A phenylalanine on a helix of the target, pullulanase from Bacillales, lies amid a site that also takes in an N-terminal strand and several acidic residues. The target sequence, possibly a single domain, is: MIKITEFTVEKINDPFGILTGDRYEYMLELDVPEDDELYTETGVSVKVIFRVEDGNRGIVKYDLMDKATSQPMDFELEDDEYAAIESFCLSNLPEEA

The starting binder is an antibody Fv: VH: QVQLQQPGAELVKPGASVKLSCKASGYTSTLAAFHWVKQRPGRGLEWIGRINLSNGRTAYNEKFKSKATLTVDKPSSTAYMALSSLTSADSAVYYCAREDLSGFNGLEYWGQGTTLTVSS VL: QAVVTQESALTTSPGETVTLTCRSSTGAVTKYHFANWVQEKPDHLFTGLIGGFGNRIPGVPARFSGSLIGDKAALTITGGQTEDEAIYFCALQHDVVWVFGGGTKLTVL

This is the structural model for those sequences.
Amino acid sequence: MIKITEFTVEKINDPFGILTGDRYEYMLELDVPEDDELYTETGVSVKVIFRVEDGNRGIVKYDLMDKATSQPMDFELEDDEYAAIESFCLSNLPEEA
Amino acid sequence: QVQLQQPGAELVKPGASVKLSCKASGYTSTLAAFHWVKQRPGRGLEWIGRINLSNGRTAYNEKFKSKATLTVDKPSSTAYMALSSLTSADSAVYYCAREDLSGFNGLEYWGQGTTLTVSS
Amino acid sequence: QAVVTQESALTTSPGETVTLTCRSSTGAVTKYHFANWVQEKPDHLFTGLIGGFGNRIPGVPARFSGSLIGDKAALTITGGQTEDEAIYFCALQHDVVWVFGGGTKLTVL
């Protein structure tokens, strides 16, 4: 299982009201086991766009990135990793306005 | 490893308030939430609420929303639950539990509970 | 509010496999209910066993496993031991609200 060591979260501005519900940008830093396909020596970051809508909460999209270079990595999260990150985002939403 | 320290007992009078503490010790991540749970004989466990250590966000069982107030002191890794307007129905054992938000280990660590007695 | 239901009591023997279940009144238990399993031993000694993804908490014996079976969360003890005699609680998360089951008293004879 992955570990999340640090994160930031910001609410995404939608001044024109185009998006339904609220969107949040998470930046997650991961500690990945050496035997995992995602492992890199410099570390992995995940950028997550998380949606909160009445009765509907989840990941809209995510990007895996090399922590040192900030370059996108062309990999997919495994199902358990995806669910873990989704749970983390749900648990760490900022205070509601 | 991680230990959650709670006072063993509190004795208070009806109508008073009390503030219960739960101090986490050992080497711990700040990516955690503290849960509070009430246990009375024959009534199982009742979830009161949780508080996120990193940002102070709370969630409450609706039943306890007017009774309990959760706070946290991040530097000392100490969670608090204030209970107001105490009655004999509030006499119970109150546990804190630490949820791991980093490695996803759930309700990994539990305190040994504080026995609250509300008596004239 | 959701009600979480567990068997009130189960009996097993040393070396046998036993499965405890956890059901929600709102419908099928899914991976998004993040079922936790907790053991209570005498003198109110609570310890976590299984995290929200069926993952065994570090230090928990390998005989304990968490899963989803049909519409329920399940705790399986493979080759149960006499020290496994305890009360086992599940907790399900419905959005941000957690609900504990009533607990299963496991007797090992």

Every structure and every effect on binding described here comes from computation, not from measurement. HC and LC mark the binder's heavy and light chains, each numbered sequentially, and residues with neither mark belong to the target. Each step is made on the running best and compared with it.

What happens when HC S54V, HC G103Y and LC D95W are made together? The predicted effect is strongly negative. LC D95 in CDR-L3 forms a salt bridge with target R57, which tryptophan cannot keep, while the two original HC residues only graze the target. The variant has no reliable pose, and no single substitution can be blamed.

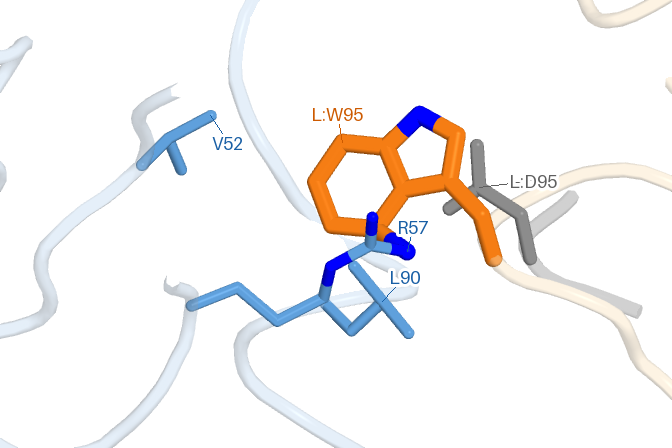
LC D95W is shown near target R57 and L90, with the old side chain gray, the new one orange and target residues blue. The close-ups each come from a single predicted structure, whose polar contacts are dashed; some don't hold up in repeat predictions, and the text doesn't count them.

How does the trio HC R50K, HC F104K and LC F34H fare? It ranks far lower. Originally HC R50 brushes S91, LC F34 rests on S87, and HC F104 in CDR-H3 nestles against M1, I4, A84 and F88. Lost nonpolar packing is a plausible cause, though the new contacts are uncertain.

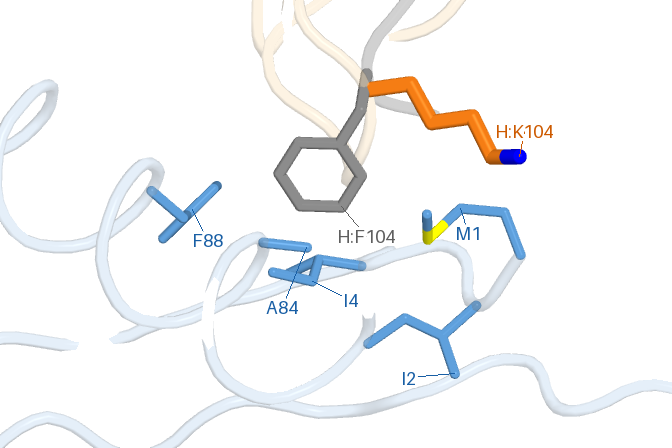
HC F104K is overlaid on the earlier pose, among target M1, I4, A84 and F88.

What does HC S102A do in CDR-H3? It is predicted to be harmful. Serine hydrogen-bonds to the backbone of I4 twice, through its own backbone and its hydroxyl. Alanine lacks the hydroxyl, which may explain the result, although the variant cannot be placed with confidence.

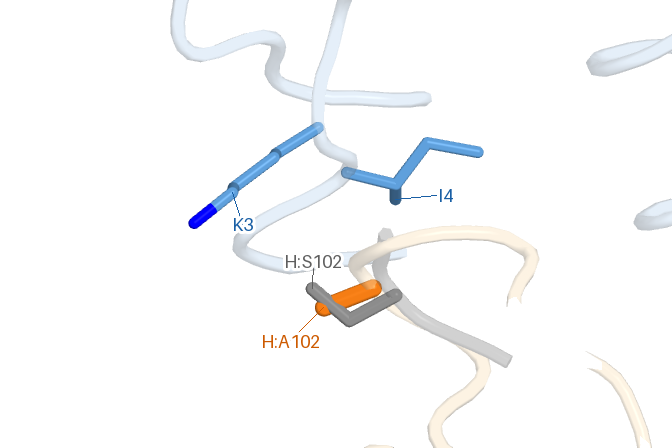
HC S102A is shown beside target K3 and I4.

And HC F104K alone? This is predicted to be very damaging, even without its earlier companions. No dependable pose emerges, but a charged amine probably suits the nonpolar patch of I4, A84 and F88 poorly.

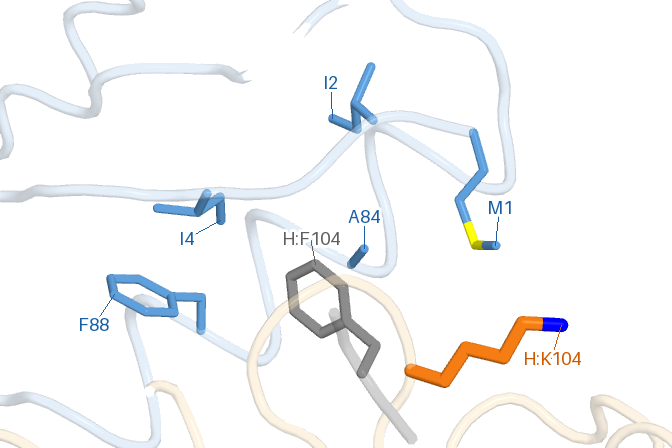
HC F104K is shown with target M1, I4, A84 and F88.

What follows from HC L101K, in the same loop? The design ranks far lower. Leucine lies against F88 and S91. Lysine's position is unresolved, but bringing a charge to that aromatic surface is likely to be costly.

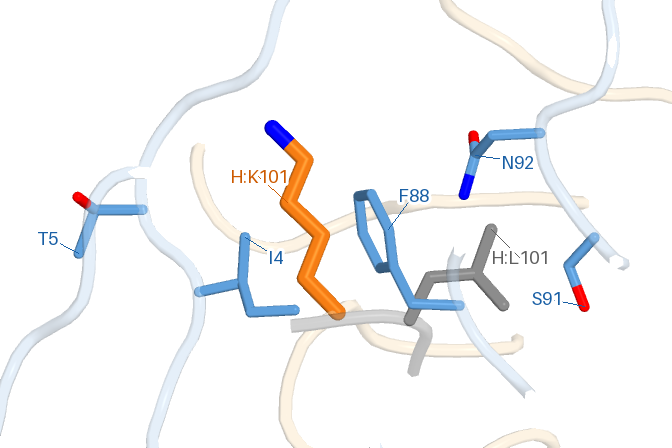
HC L101K is overlaid on the earlier pose, near target F88 and S91.

In CDR-L2, what is the effect of LC F53S? The predicted effect is negative. The ring covers A83, A84 and S87 on the helix, whereas serine, apparently too short, makes no lasting contact. LC F34 picks up A83, but HC F104 loses M1 and HC R57 loses its hydrogen bond to P94.

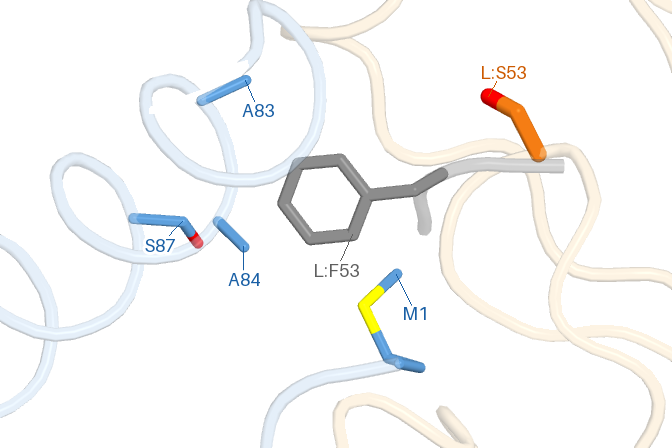
LC F53S is shown facing target A83, A84 and S87.

Where does HC F104Y rank? It ranks far lower. Tyrosine adds only a hydroxyl, so the patch around I4 and F88 may have little tolerance for a polar tip or extra length. Without a trustworthy pose, that remains an inference.

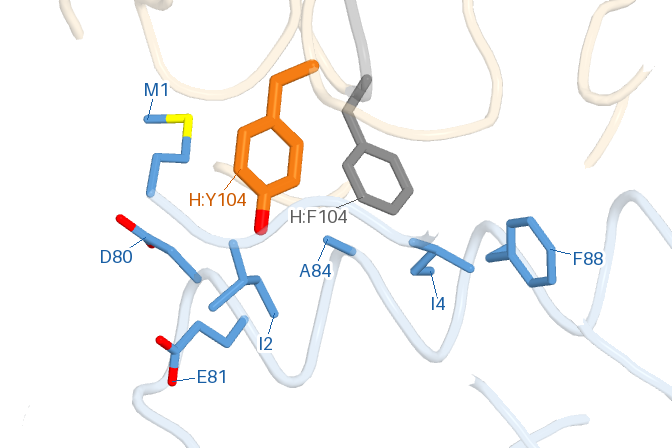
HC F104Y is shown among target I4, A84 and F88.

What about HC F34Y, HC R57Y and HC F104M together? The set is predicted to be tolerated, ranking about level, and the starting design remains the running best. HC position 34 has no stable contact either way. HC Y57 leans on P94, where arginine touches L93 and bonds to the P94 backbone. HC M104 keeps I4 and A84 but loses M1 and F88. A nonpolar replacement may therefore be acceptable there, unless the other substitutions mask a cost.

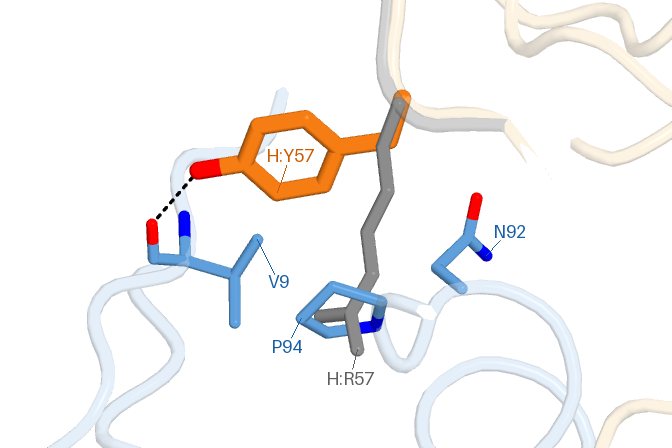
HC R57Y is shown near target N92 and P94, with the old binder overlaid on the new pose.

How does HC S54R in CDR-H2 turn out? It is predicted to be helpful and enters the running best. Serine scarcely reaches F7 and N92. Arginine forms a salt bridge with E6, hydrogen-bonds to the F7 backbone and lies against F7, so both its length and its charge appear useful.

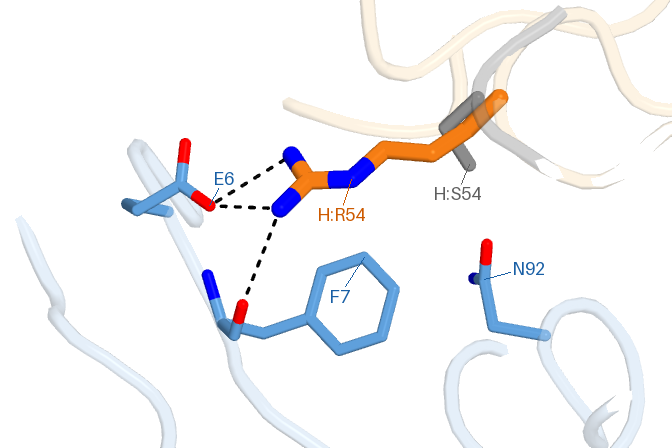
HC S54R is shown with target E6, F7 and N92.

What comes of LC F53W on this background? The variant ranks lower. Phenylalanine here touches M1, A83 and A84. Tryptophan keeps M1 and reaches D80 but leaves both alanines, and HC F104 loses M1. The larger ring seems to sit less well in this setting.

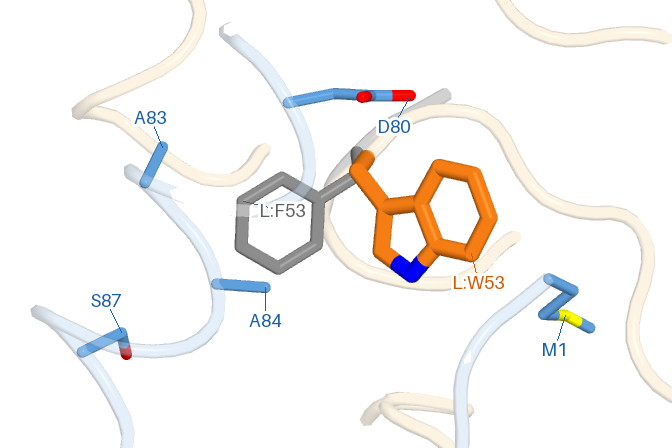
LC F53W is shown with target M1, D80, A83 and A84.

What does LC K31R do in CDR-L1? The predicted effect is positive, and the substitution is carried forward. Lysine only skims D79, whereas arginine packs against D79 and A83 and forms salt bridges with D79 and D80. LC F53 also gains contact with D80. Since the charge is unchanged, the broad guanidinium group probably makes the difference.

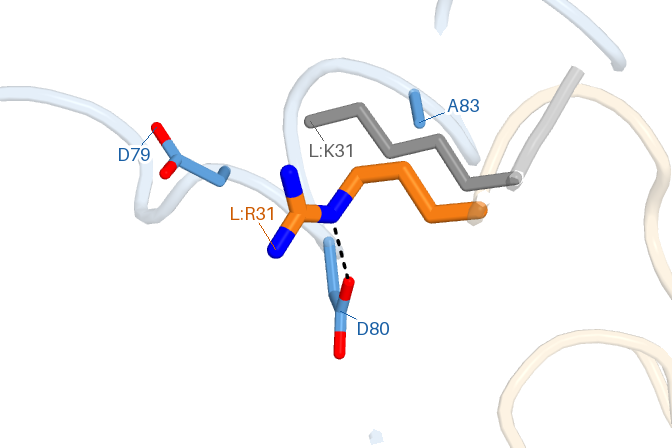
LC K31R is shown beside target D79, D80 and A83.

With both new arginines in place, how does HC F104Y fare? It is predicted to be harmful. Tyrosine touches A84 and hydrogen-bonds to its backbone but gives up M1, I4 and F88, and HC L101 also loses F88. The new bond seems poor compensation for that nonpolar packing.

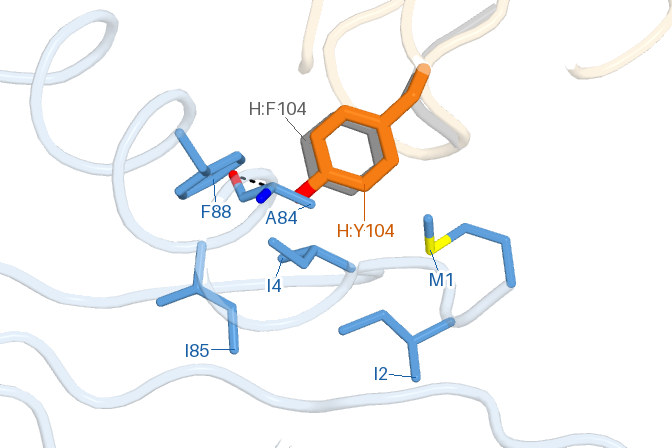
HC F104Y is shown near target M1, I4, A84 and F88.

What is the outcome of LC F53Y? The design ranks lower. Of phenylalanine's contacts with M1, D80, A83 and A84, tyrosine retains only M1, which HC F104 in turn loses. The hydroxyl may keep the ring from settling onto the helix.

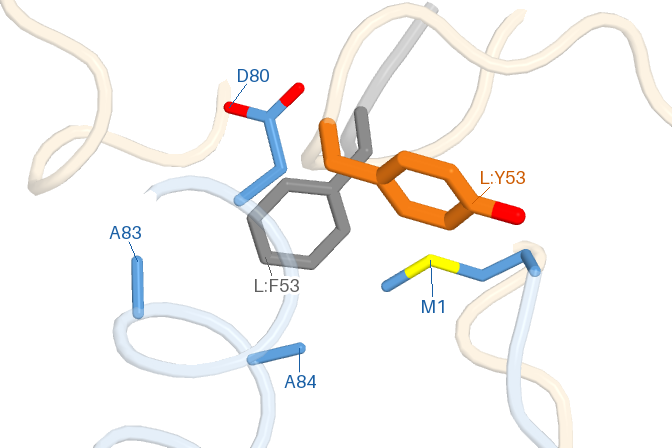
LC F53Y is shown with target M1, D80, A83 and A84.

Back in CDR-H3, what does HC S102L bring? The predicted effect is strongly negative. Leucine cannot make serine's side-chain bond to the I4 backbone. Its bulk may also crowd the strand, which would fit a larger setback than alanine's, but no reliable pose confirms this.

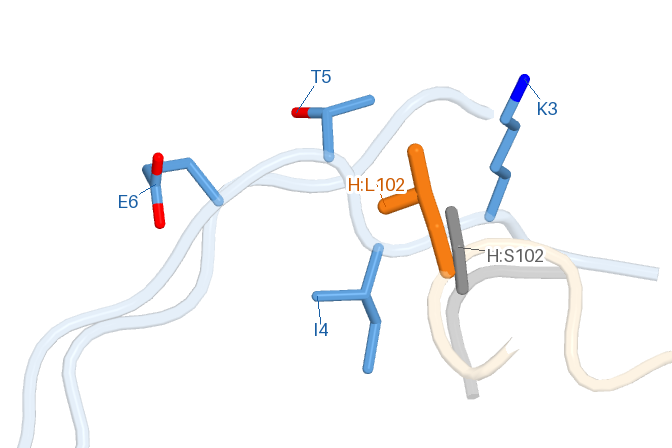
HC S102L is overlaid on the earlier pose, beside target K3, I4 and T5.

How do HC R57N, LC F53W and LC Q93R perform together? They are predicted to be advantageous, and all three join the running best. At HC position 57, the hydrogen bond moves from the P94 backbone to that of L93, and packing shifts from L93 and E95 to E95 and E96. Neighbouring HC T58 gains a bond to E96. LC R93 hydrogen-bonds to S87, where glutamine has no lasting partner. LC W53 now keeps M1, D80, A83 and A84, although HC F104 loses M1 and LC F34 loses A83 and S87. Tryptophan alone ranks lower on the earlier background, so its fit may depend on its surroundings, and the credit belongs to the set.

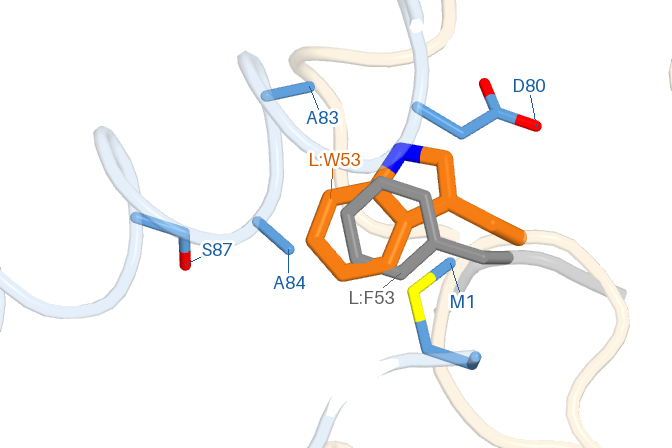
LC F53W is shown against target M1, D80, A83, A84 and S87.

What happens with HC R54Y? It is predicted to be damaging. Tyrosine still lies against F7 but lacks the salt bridge to E6 and the bond to the F7 backbone, while HC N57 and HC T58 both let go of E96. Arginine's polar contacts thus seem to matter beyond its packing.

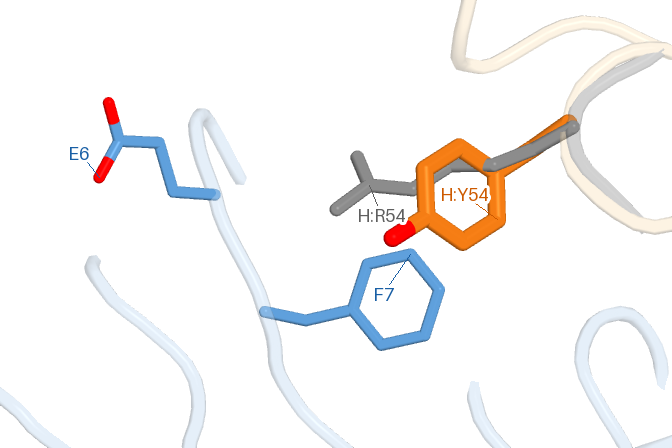
HC R54Y is shown beside target E6 and F7.

Where do HC N52G, HC S102N and LC Y32K leave the design? It ranks far lower. Glycine forfeits hydrogen bonds to N92 and the S91 backbone, and HC N102 keeps only the backbone pairing with I4. LC K32 trades packing on A83 for a salt bridge with E86. HC N57 and HC T58 leave E96 and bond to S91 and E95 respectively, while HC L31 loses F88. The losses apparently outweigh the gains, though each substitution's share is unknown.

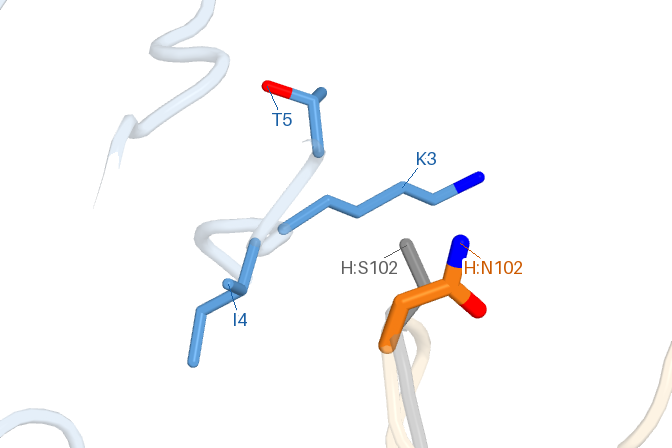
HC S102N is shown with target K3, I4 and T5.

The best design overall carries HC S54R, HC R57N, LC K31R, LC F53W and LC Q93R. It ranks far higher than the start and has a confidently predicted interface. Its sequence is: VH: QVQLQQPGAELVKPGASVKLSCKASGYTSTLAAFHWVKQRPGRGLEWIGRINLRNGNTAYNEKFKSKATLTVDKPSSTAYMALSSLTSADSAVYYCAREDLSGFNGLEYWGQGTTLTVSS VL: QAVVTQESALTTSPGETVTLTCRSSTGAVTRYHFANWVQEKPDHLFTGLIGGWGNRIPGVPARFSGSLIGDKAALTITGGQTEDEAIYFCALRHDVVWVFGGGTKLTVL

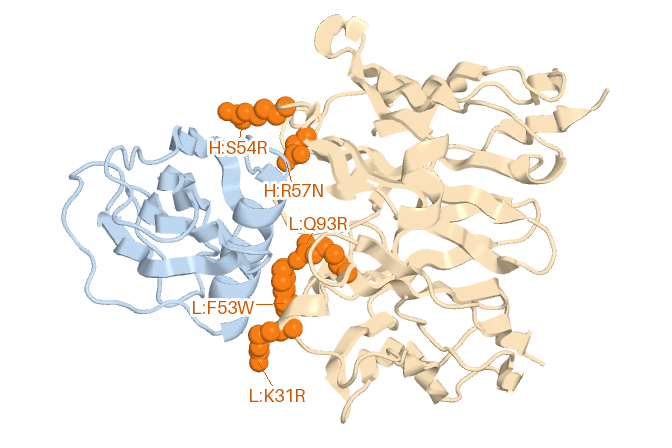
The whole final complex is shown with the target pale blue, the binder pale orange and side chains that differ from the start as orange spheres.

Against this target, the predictions favor a nonpolar centre, with HC L31, HC L101 and HC F104 gathered around F88. Beside it, they favor a small hydroxyl side chain, HC S102, bonded to the I4 backbone. LC position 53 does best with an aromatic ring over A83 and A84: phenylalanine, or tryptophan in the company of HC N57 and LC R93.

At the rim, they favor arginines that reach acidic residues, HC R54 for E6 and LC R31 for the D79 and D80 patch. The modelled interface is completed by hydrogen bonds from HC N52, HC N55, HC N57 and HC T58 along S91 to E96, by LC R93 at S87, and by LC D95 paired with target R57. The predictions argue against lysine at HC 101 or 104, tyrosine at HC 104, serine or tyrosine at LC 53, and alanine or leucine at HC 102.